# Shaping a nanobody against a RelE/ParE family toxin

The target was a bacterial RelE/ParE family toxin from a type II toxin-antitoxin system.

Target sequence: MRRVFKTRTFTRSMKKAGLTDAALCAAVEEMHQGLVDADLGGDVVKKRVALPGQGKRGGARTIVATKMAGRWFFLYGFSKNERSNIDKDELRVLQEVARELLGFDDRQLAIALAAGEIVEICDGDDKA

Starting nanobody, numbered sequentially along the chain: QVQLVESGGGLVQAGGSLRLACIASGRLPGIFYMAWFRQAPGKEREFVAAISWRYGSTYYGESVKGRFTISRDNAKNTVYLQMNRLKPEDTAVYFCAATAIFGLPGYWGENVDFWGQGTQVTVSS

The predicted pose of the binder on its target:
């Protein structure tokens, strides 16, 4: 079963962008089929996500932790208006976070959810 | 609820050293970084250094690389900033900070979840 999450940092980084959970869920479906924009190493990928009415070129760039399996964590996002890319130190931080989150067992995951460190999305997609 | 308490600030002559400490109390996020920021009068808050609590990876602002060292003592819930070869430009209020997962160097301040009250460091000529 596919589970998709946003971190607090992702939510803050994309607060002004108008990015919807539906767009993120569609992006996970694409990534599940192998459609990523870059493999950044350390179980971290870059994925462009469309904003309403703009397509992917005008949309957000997202950084996602995943082993391309059951769990997907949106870690950070930015628009091209804000910055062109992330630097080496930022990538190292994101890779450390990916290692931690992807290593969670079910109890650790539940604790992070209860604390508000992550928020689950797309949990209704299989039931719709 | 997380509280961060800084200590170790003071007055020092240029070329000297100081060691700041920040003691964390309360329930910290399971994944977090501890960091130091500083703010001189009339200037924007500047990232100084960060350390990954679990992995010990360290990150430094360009102006302090090679002079400052961040370290941690997990048993005491304490992070330290060793400041060597201090310059008058290092004069600022130094703030301890904690963040859940992401203090990206370009955006560290925007992602900070908890701030300390700050400690003054003054470096005289």
């Amino acid at each position: 079963m596919r589970r998709v999450f946003k971190t607090r940092t992702f939510t803050r980084s994309m607060k002004k962008a108008g990015l919807t959970d539906a767009a993120l869920c569609a992006a996970v479906e694409e990534m599940h089929q192998g459609l990523v924009d870059a493999d950044l190493g350390g179980d971290v990928v870059k994925k462009r996500v469309a904003l309403p009415g703009q397509g992917k070129r005008g949309g957000a760039r997202t950084i996602v932790a995943t082993k391309m399996a059951g769990r997907w964590f949106f870690l950070y996002g930015f628009s091209k208006n804000e910055r062109s890319n992330i630097d080496k130190d930022e990538l190292r931080v994101l890779q450390e976070v990916a290692r931690e989150l992807l290593g969670f067992d079910d109890r650790q995951l539940a604790i992070a959810l209860a604390a508000g460190e992550i928020v689950e999305i797309c949990d209704g997609d299989d039931k719709a | 609820q997380v509280q961060l308490v800084e200590s170790g600030g003071g007055l020092v002559q240029a070329g000297g050293s100081l060691r700041l400490a920040c003691i964390a109390s309360g329930r910290l996020p399971g994944i977090f970084y501890m960091a130091w920021f500083r703010q001189a009068p009339g200037k924007e808050r500047e990232f100084v250094a960060a350390i990954s609590w679990r992995y010990g990876s360290t990150y430094y602002g360009e102006s302090v690389k090679g002079r400052f060292t961040i370290s941690r003592d997990n048993a005491k819930n304490t992070v330290y900033l060793q400041m060597n070869r201090l310059k008058p430009e290092d004069t600022a209020v130094y703030f301890c900070a904690a963040t859940a997962i992401f203090g990206l160097p370009g955006y560290w301040g925007e992602n900070v979840d908890f701030w300390g009250q700050g400690t003054q460091v003054t470096v005289s000529s």

Nothing was measured in a lab; all structures and effects on binding are computed predictions.

## The CDR1 edge and the CDR3 apolar patch

On the first prediction, P29Y would make binding no different. The nanobody's Pro29 had only grazed the toxin's Glu117, whereas tyrosine reached target Ile111. That contact brought no evident advantage, so the starting design remained the current lead.

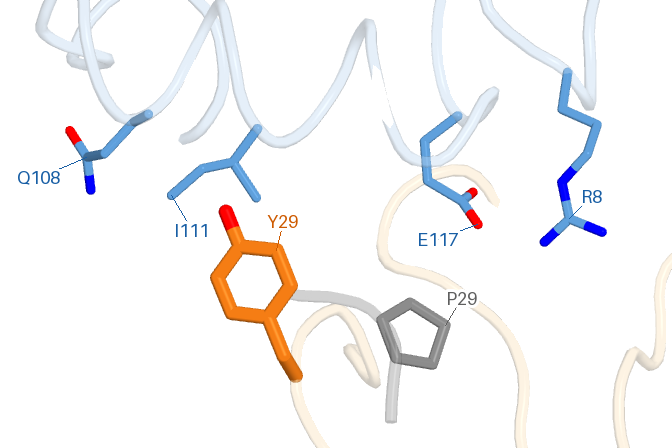
P29Y, with the old side chain in gray, the new one in orange, and target residues including Ile111 and Glu117 in blue. Here and below, any dashes link polar atoms that lie close in one sampled model; some don't hold up in repeat predictions, and the text doesn't count them.

Introduced into the current lead, F102Y produced no net change in predicted binding. Phe102 had rested against the toxin's Thr9, Val93, Leu94 and Val97, and tyrosine exchanged that packing for a backbone hydrogen bond to Thr9. The two arrangements may have been of similar worth, and the edit was not kept.

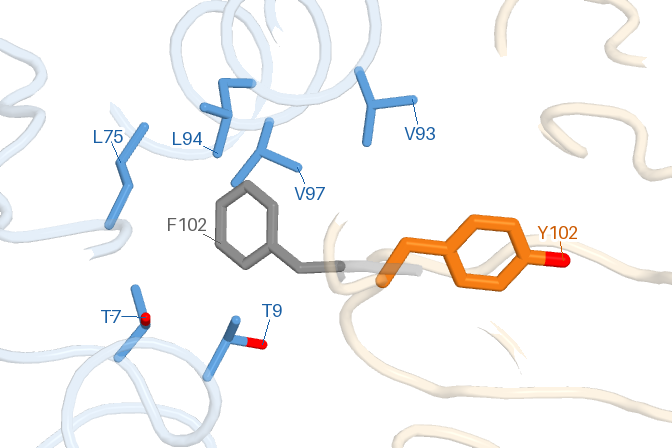
F102Y beside target Thr9, Val93, Leu94 and Val97.

## CDR2 along the target helix

The predicted effect of P29D with S57P was much weaker binding. The model could not place this variant reliably, so there were no new contacts to read. Ser57 had hydrogen-bonded to target Glu96, and proline both lacks a hydroxyl and constrains the backbone, though either edit could have been responsible.

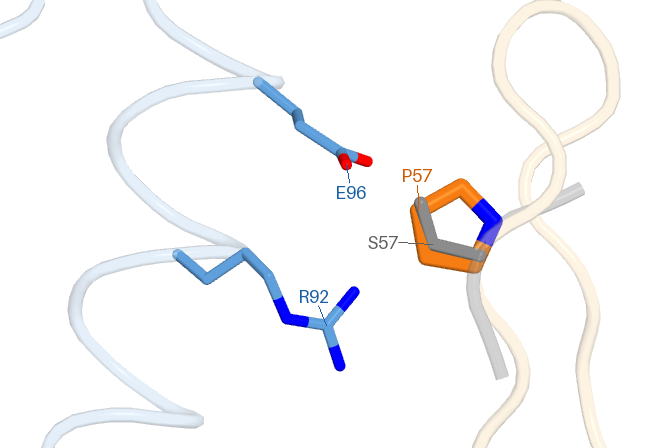
S57P near target Arg92 and Glu96.

As predicted by the model, I31N with Y59W would leave binding about the same. Asn31 kept isoleucine's contact with target Glu100 but lost Leu101 and Phe104. Trp59 still lay against target Arg92 and Val93, without tyrosine's Asp89 contact or hydrogen bond to Glu96. The nanobody's Tyr33 and Ser52 made new contacts with that glutamate, perhaps compensating. Neither edit was kept.

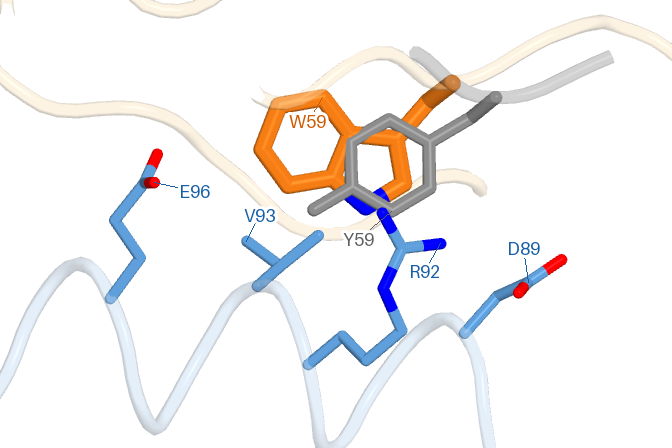
Y59W among target Asp89, Arg92, Val93 and Glu96.

## The aromatic residues of the loops

Added to the current lead, Y107F produced a gain in predicted binding. Without its hydroxyl, the ring moved from target Tyr76 to Glu90, and the pose shifted. The nanobody's Leu104 and Pro105 let go of that glutamate, while Phe102 gained the toxin's Leu101, Phe104 and Glu117. The benefit may have come from this wider reseating of CDR3. The variant became the current lead.

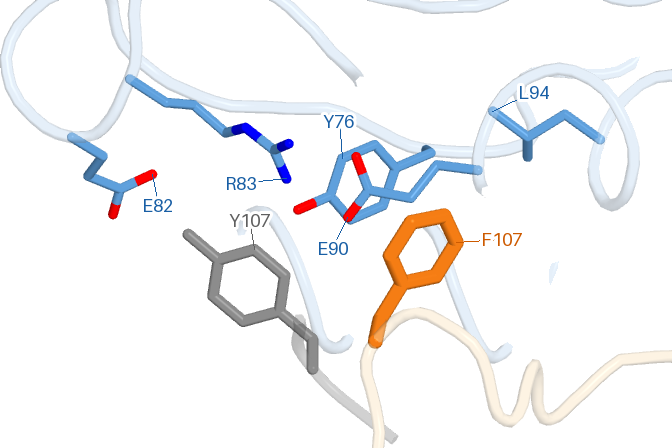
Y107F with target Tyr76, Glu90 and Leu94.

The expected effect of Y55L, F102W and F107D together was weaker binding. In a shifted pose, Leu55 lost tyrosine's hydrogen bond to target Glu100 and its contact with Arg99. Trp102 picked up target Val97 but no longer reached Phe104, Glu117 or Ile118, and Asp107 found no lasting partner. Any of these losses could have contributed.

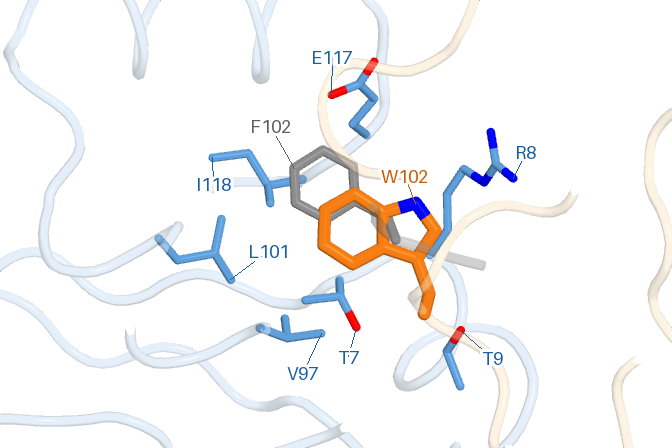
F102W near target Thr7, Thr9, Val97 and Leu101.

On the next prediction, Y33D, Y55L and F107D would make binding far weaker. No trustworthy pose emerged. In the current lead, Tyr33 hydrogen-bonded to target Glu96 and Phe107 leaned on target Glu90, so the aspartates plausibly brought negative charge to an already acidic surface.

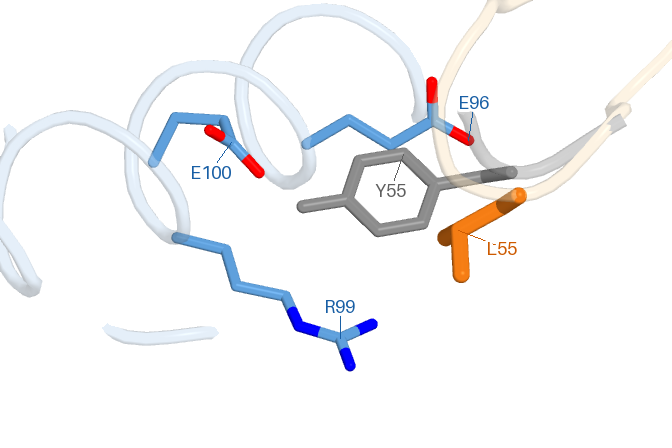
Y55L laid onto the earlier design's pose, with target Glu96, Arg99 and Glu100.

Introduced together, Y55Q, S57V and W108H produced a loss in modelled binding. Gln55 hydrogen-bonded to target Arg99 but gave up Glu96 and Glu100. Val57 could touch target Glu96 but could not replace serine's hydrogen bond, and His108 lost tryptophan's faint contacts. The pose also moved, drawing Phe102 off the toxin's Leu101 and Phe104, so no single cause stood out.

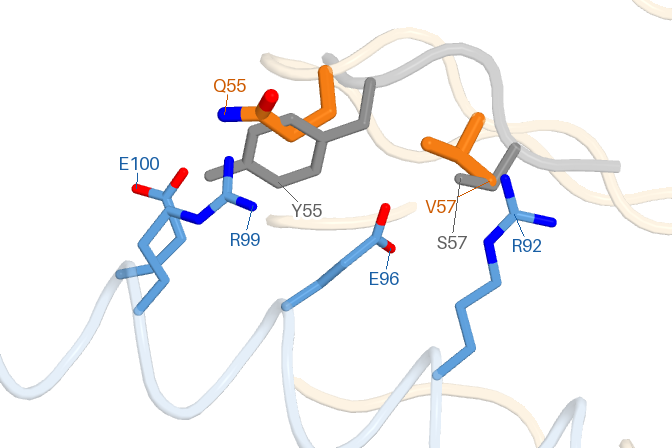
Y55Q and S57V facing target Arg92, Glu96, Arg99 and Glu100.

The computed result of F32V, F102L and D113W was much weaker binding. As the pose shifted, Val32 lost phenylalanine's hold on target Glu96, Val97 and Glu100, and Leu102 merely brushed target Val93. Trp113 traded a salt bridge with target Arg8 for contact with Ala115 and Glu117. Removing the rings and the charge pair probably cost more than the tryptophan returned.

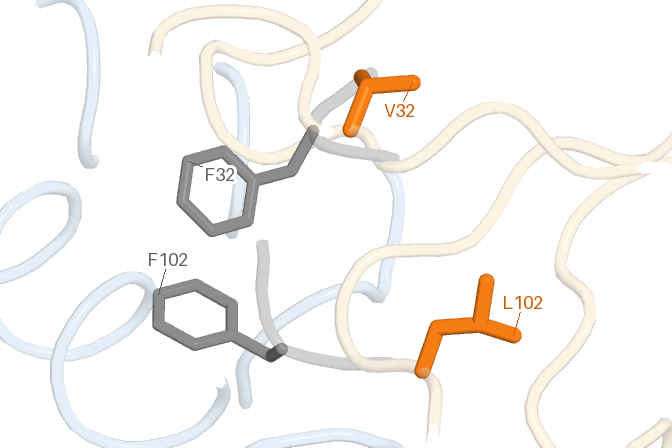
F102L and F32V, with the old binder laid onto the new pose.

## The polar contacts of CDR2 and the CDR1 rim

On this prediction, Y55G alone would make binding weaker. Tyr55 had stretched along target Glu96, Arg99 and Glu100, hydrogen-bonding to the last, while glycine hardly reached Glu96. The pose shifted and Phe102 lost some packing too, suggesting that the tyrosine helped to position the whole nanobody.

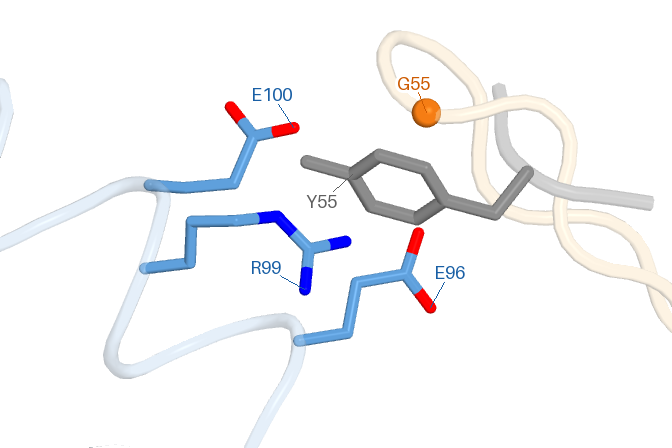
Y55G beside target Glu96, Arg99 and Glu100.

Placed in the current lead, P29S produced no net change in predicted binding. Neither proline nor serine touched the toxin consistently, which may explain the tolerance. A backbone hydrogen bond appeared between the nanobody's Glu110 and target Arg12, but the edit was not carried forward.

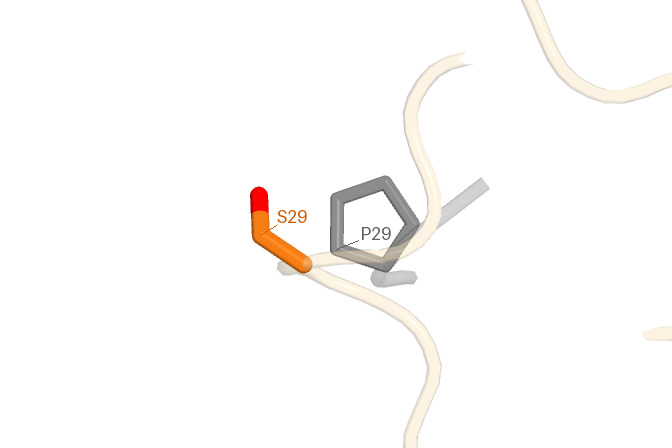
P29S, with no target residue close enough to be drawn.

The expected effect of R54K, S57R and G103L was far weaker binding. Lys54 preserved the salt bridge to target Glu100. Arg57, however, lost serine's bond to target Glu96 and sat near the toxin's Arg92, where like charges may have repelled. Leu103, like the glycine before it, made only glancing contact, and the altered pose loosened Phe102. The trial did not separate these effects.

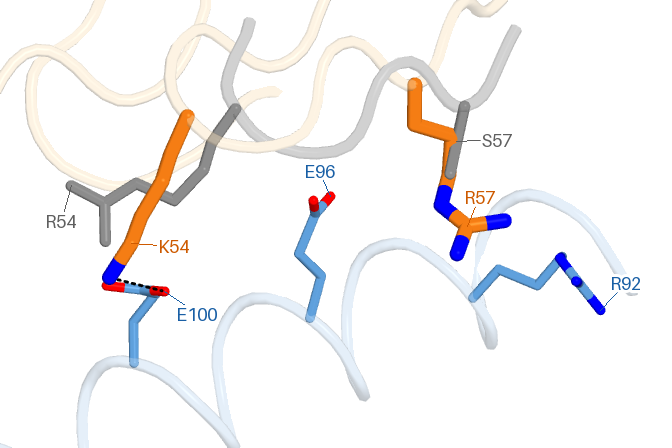
S57R and R54K with target Arg92, Glu96 and Glu100.

Tried by itself, Y55L was predicted to make binding weaker. Leucine still met target Glu96 and Glu100, but it missed Arg99 and could not hydrogen-bond to Glu100. Taken with the glycine result, this suggested that the site favored both tyrosine's broad ring and its hydroxyl.

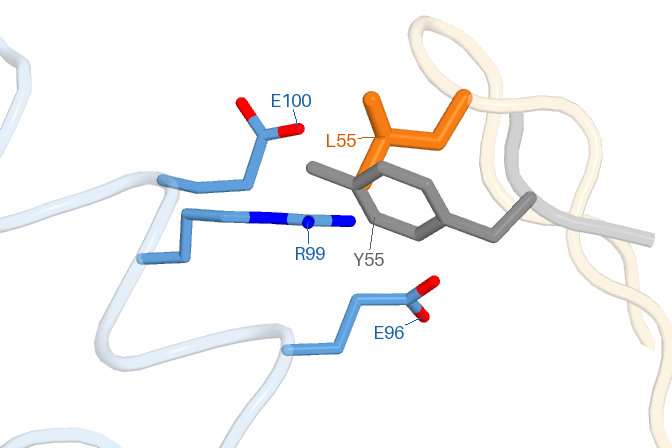
Y55L against target Glu96, Arg99 and Glu100.

Introduced into the current lead, R54Q, Y59L and D113Y produced a large loss in predicted binding. The model settled on no dependable complex. The edits removed the charges that had paired with target Glu100 and Arg8, along with the ring covering target Asp89, Arg92 and Val93, which may have been too much to lose at once.

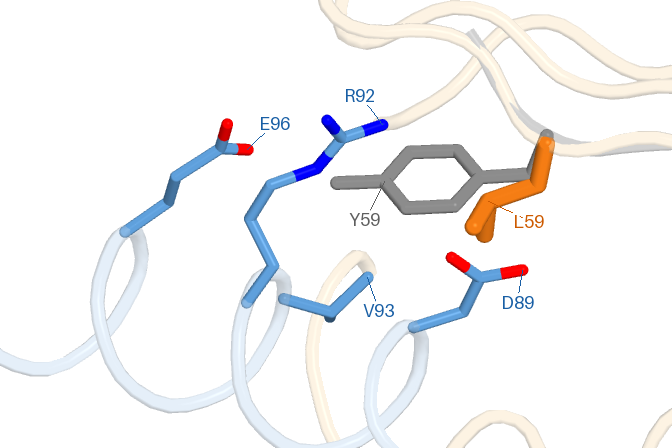
Y59L laid onto the earlier design's pose, near target Asp89, Arg92 and Val93.

## CDR3 between the target's helices and strands

The predicted effect of W53R with L104Y was stronger binding. Leu104 had touched target Thr9 and Val93. Tyrosine instead lay against the toxin's Thr7, Thr9, Leu75, Leu94 and Val97, and hydrogen-bonded to Thr7 and the Leu75 backbone. Position 53 had no stable contact before or after, so the contacts pointed toward Tyr104, although it was not tested alone. Both edits joined Y107F in the current lead.

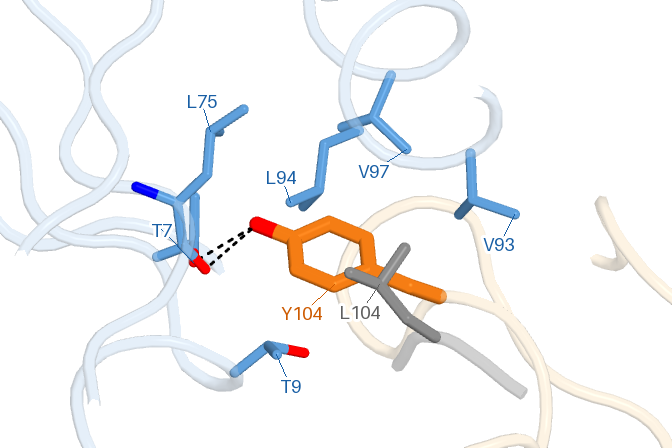
L104Y among target Thr7, Thr9, Leu75, Leu94 and Val97.

On the following prediction, Y33S, F102G and Y104L would make binding far weaker. Ser33 lost tyrosine's contacts with target Val93 and Glu96, Gly102 retained only a backbone bond to target Thr9, and Leu104 fell back to target Val93. In the shifted pose, Arg54 and Tyr55 also lost their polar bonds to target Glu100. The missing rings had probably braced the interface together.

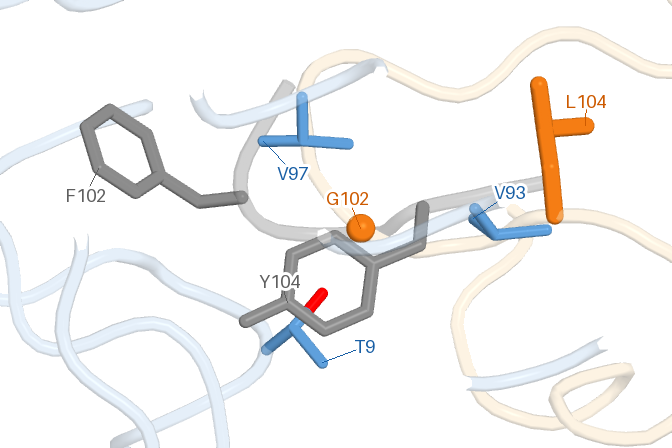
F102G and Y104L near target Thr9, Val93 and Val97, with the old binder laid onto the new pose.

Added to the current lead, G103S, P105Y and W108F produced a large gain in predicted binding. Pro105 had lacked a steady partner, but Tyr105 nestled against target Thr9, Tyr76, Glu90 and Leu94 and hydrogen-bonded to Glu90. Phe108 kept tryptophan's contact with target Glu90 and added Asp89 and Val93, while Ser103 only skimmed target Arg8. The new packing apparently outweighed the loss of Asp113's salt bridge to target Arg8 and of Phe102's contacts with target Arg8 and Thr9. All three edits were kept, their individual shares unknown.

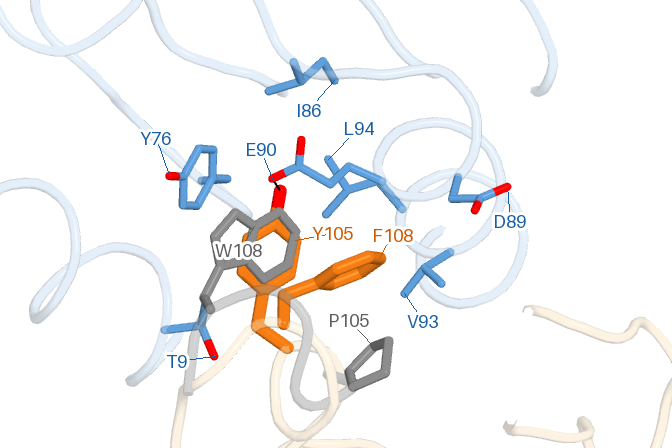
P105Y and W108F with target Thr9, Tyr76, Asp89, Glu90, Val93 and Leu94.

## The whole interface

The best design carried W53R, G103S, L104Y, P105Y, Y107F and W108F, and was predicted to bind far better than the start, with a confidently modelled interface.

Final sequence: QVQLVESGGGLVQAGGSLRLACIASGRLPGIFYMAWFRQAPGKEREFVAAISRRYGSTYYGESVKGRFTISRDNAKNTVYLQMNRLKPEDTAVYFCAATAIFSYYGFFGENVDFWGQGTQVTVSS

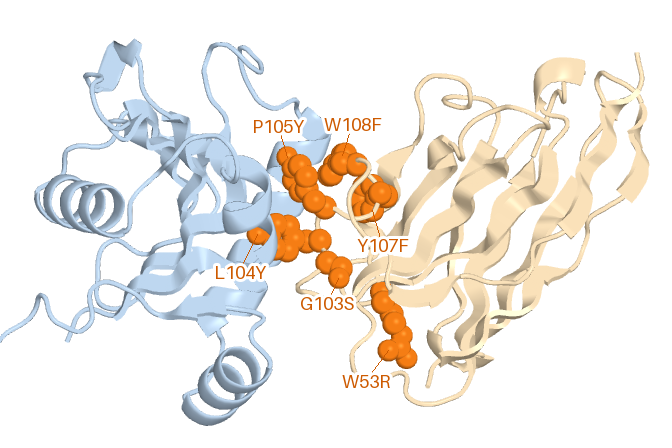
The final complex, with the target in pale blue, the nanobody in pale orange, and side chains that differ from the start as orange spheres.

The predictions favor an aromatic CDR3 against this toxin. Phe102 covered the apolar patch around target Leu101, Phe104 and Ile118. Tyrosines suited positions 104 and 105, where a ring could pack while finding a hydrogen-bond partner in target Thr7, the Leu75 backbone or Glu90. Phenylalanines at 107 and 108 completed the cover over target Val93.

They also favor keeping the polar network along the target helix: Tyr33, Ser57 and Tyr59 bonding to the toxin's Glu96, and Arg54 and Tyr55 to its Glu100. The case for tyrosine at 55 was clearest, because it rested on single edits, whereas position 29 accepted tyrosine or serine without benefit.

The changes to avoid, on these predictions, are shrinking Tyr55 and stripping several interface rings at once. With less certainty, since the evidence came from combined edits, they also argue against acidic side chains facing target Glu90 or Glu96, and against proline or a positive charge at the nanobody's position 57.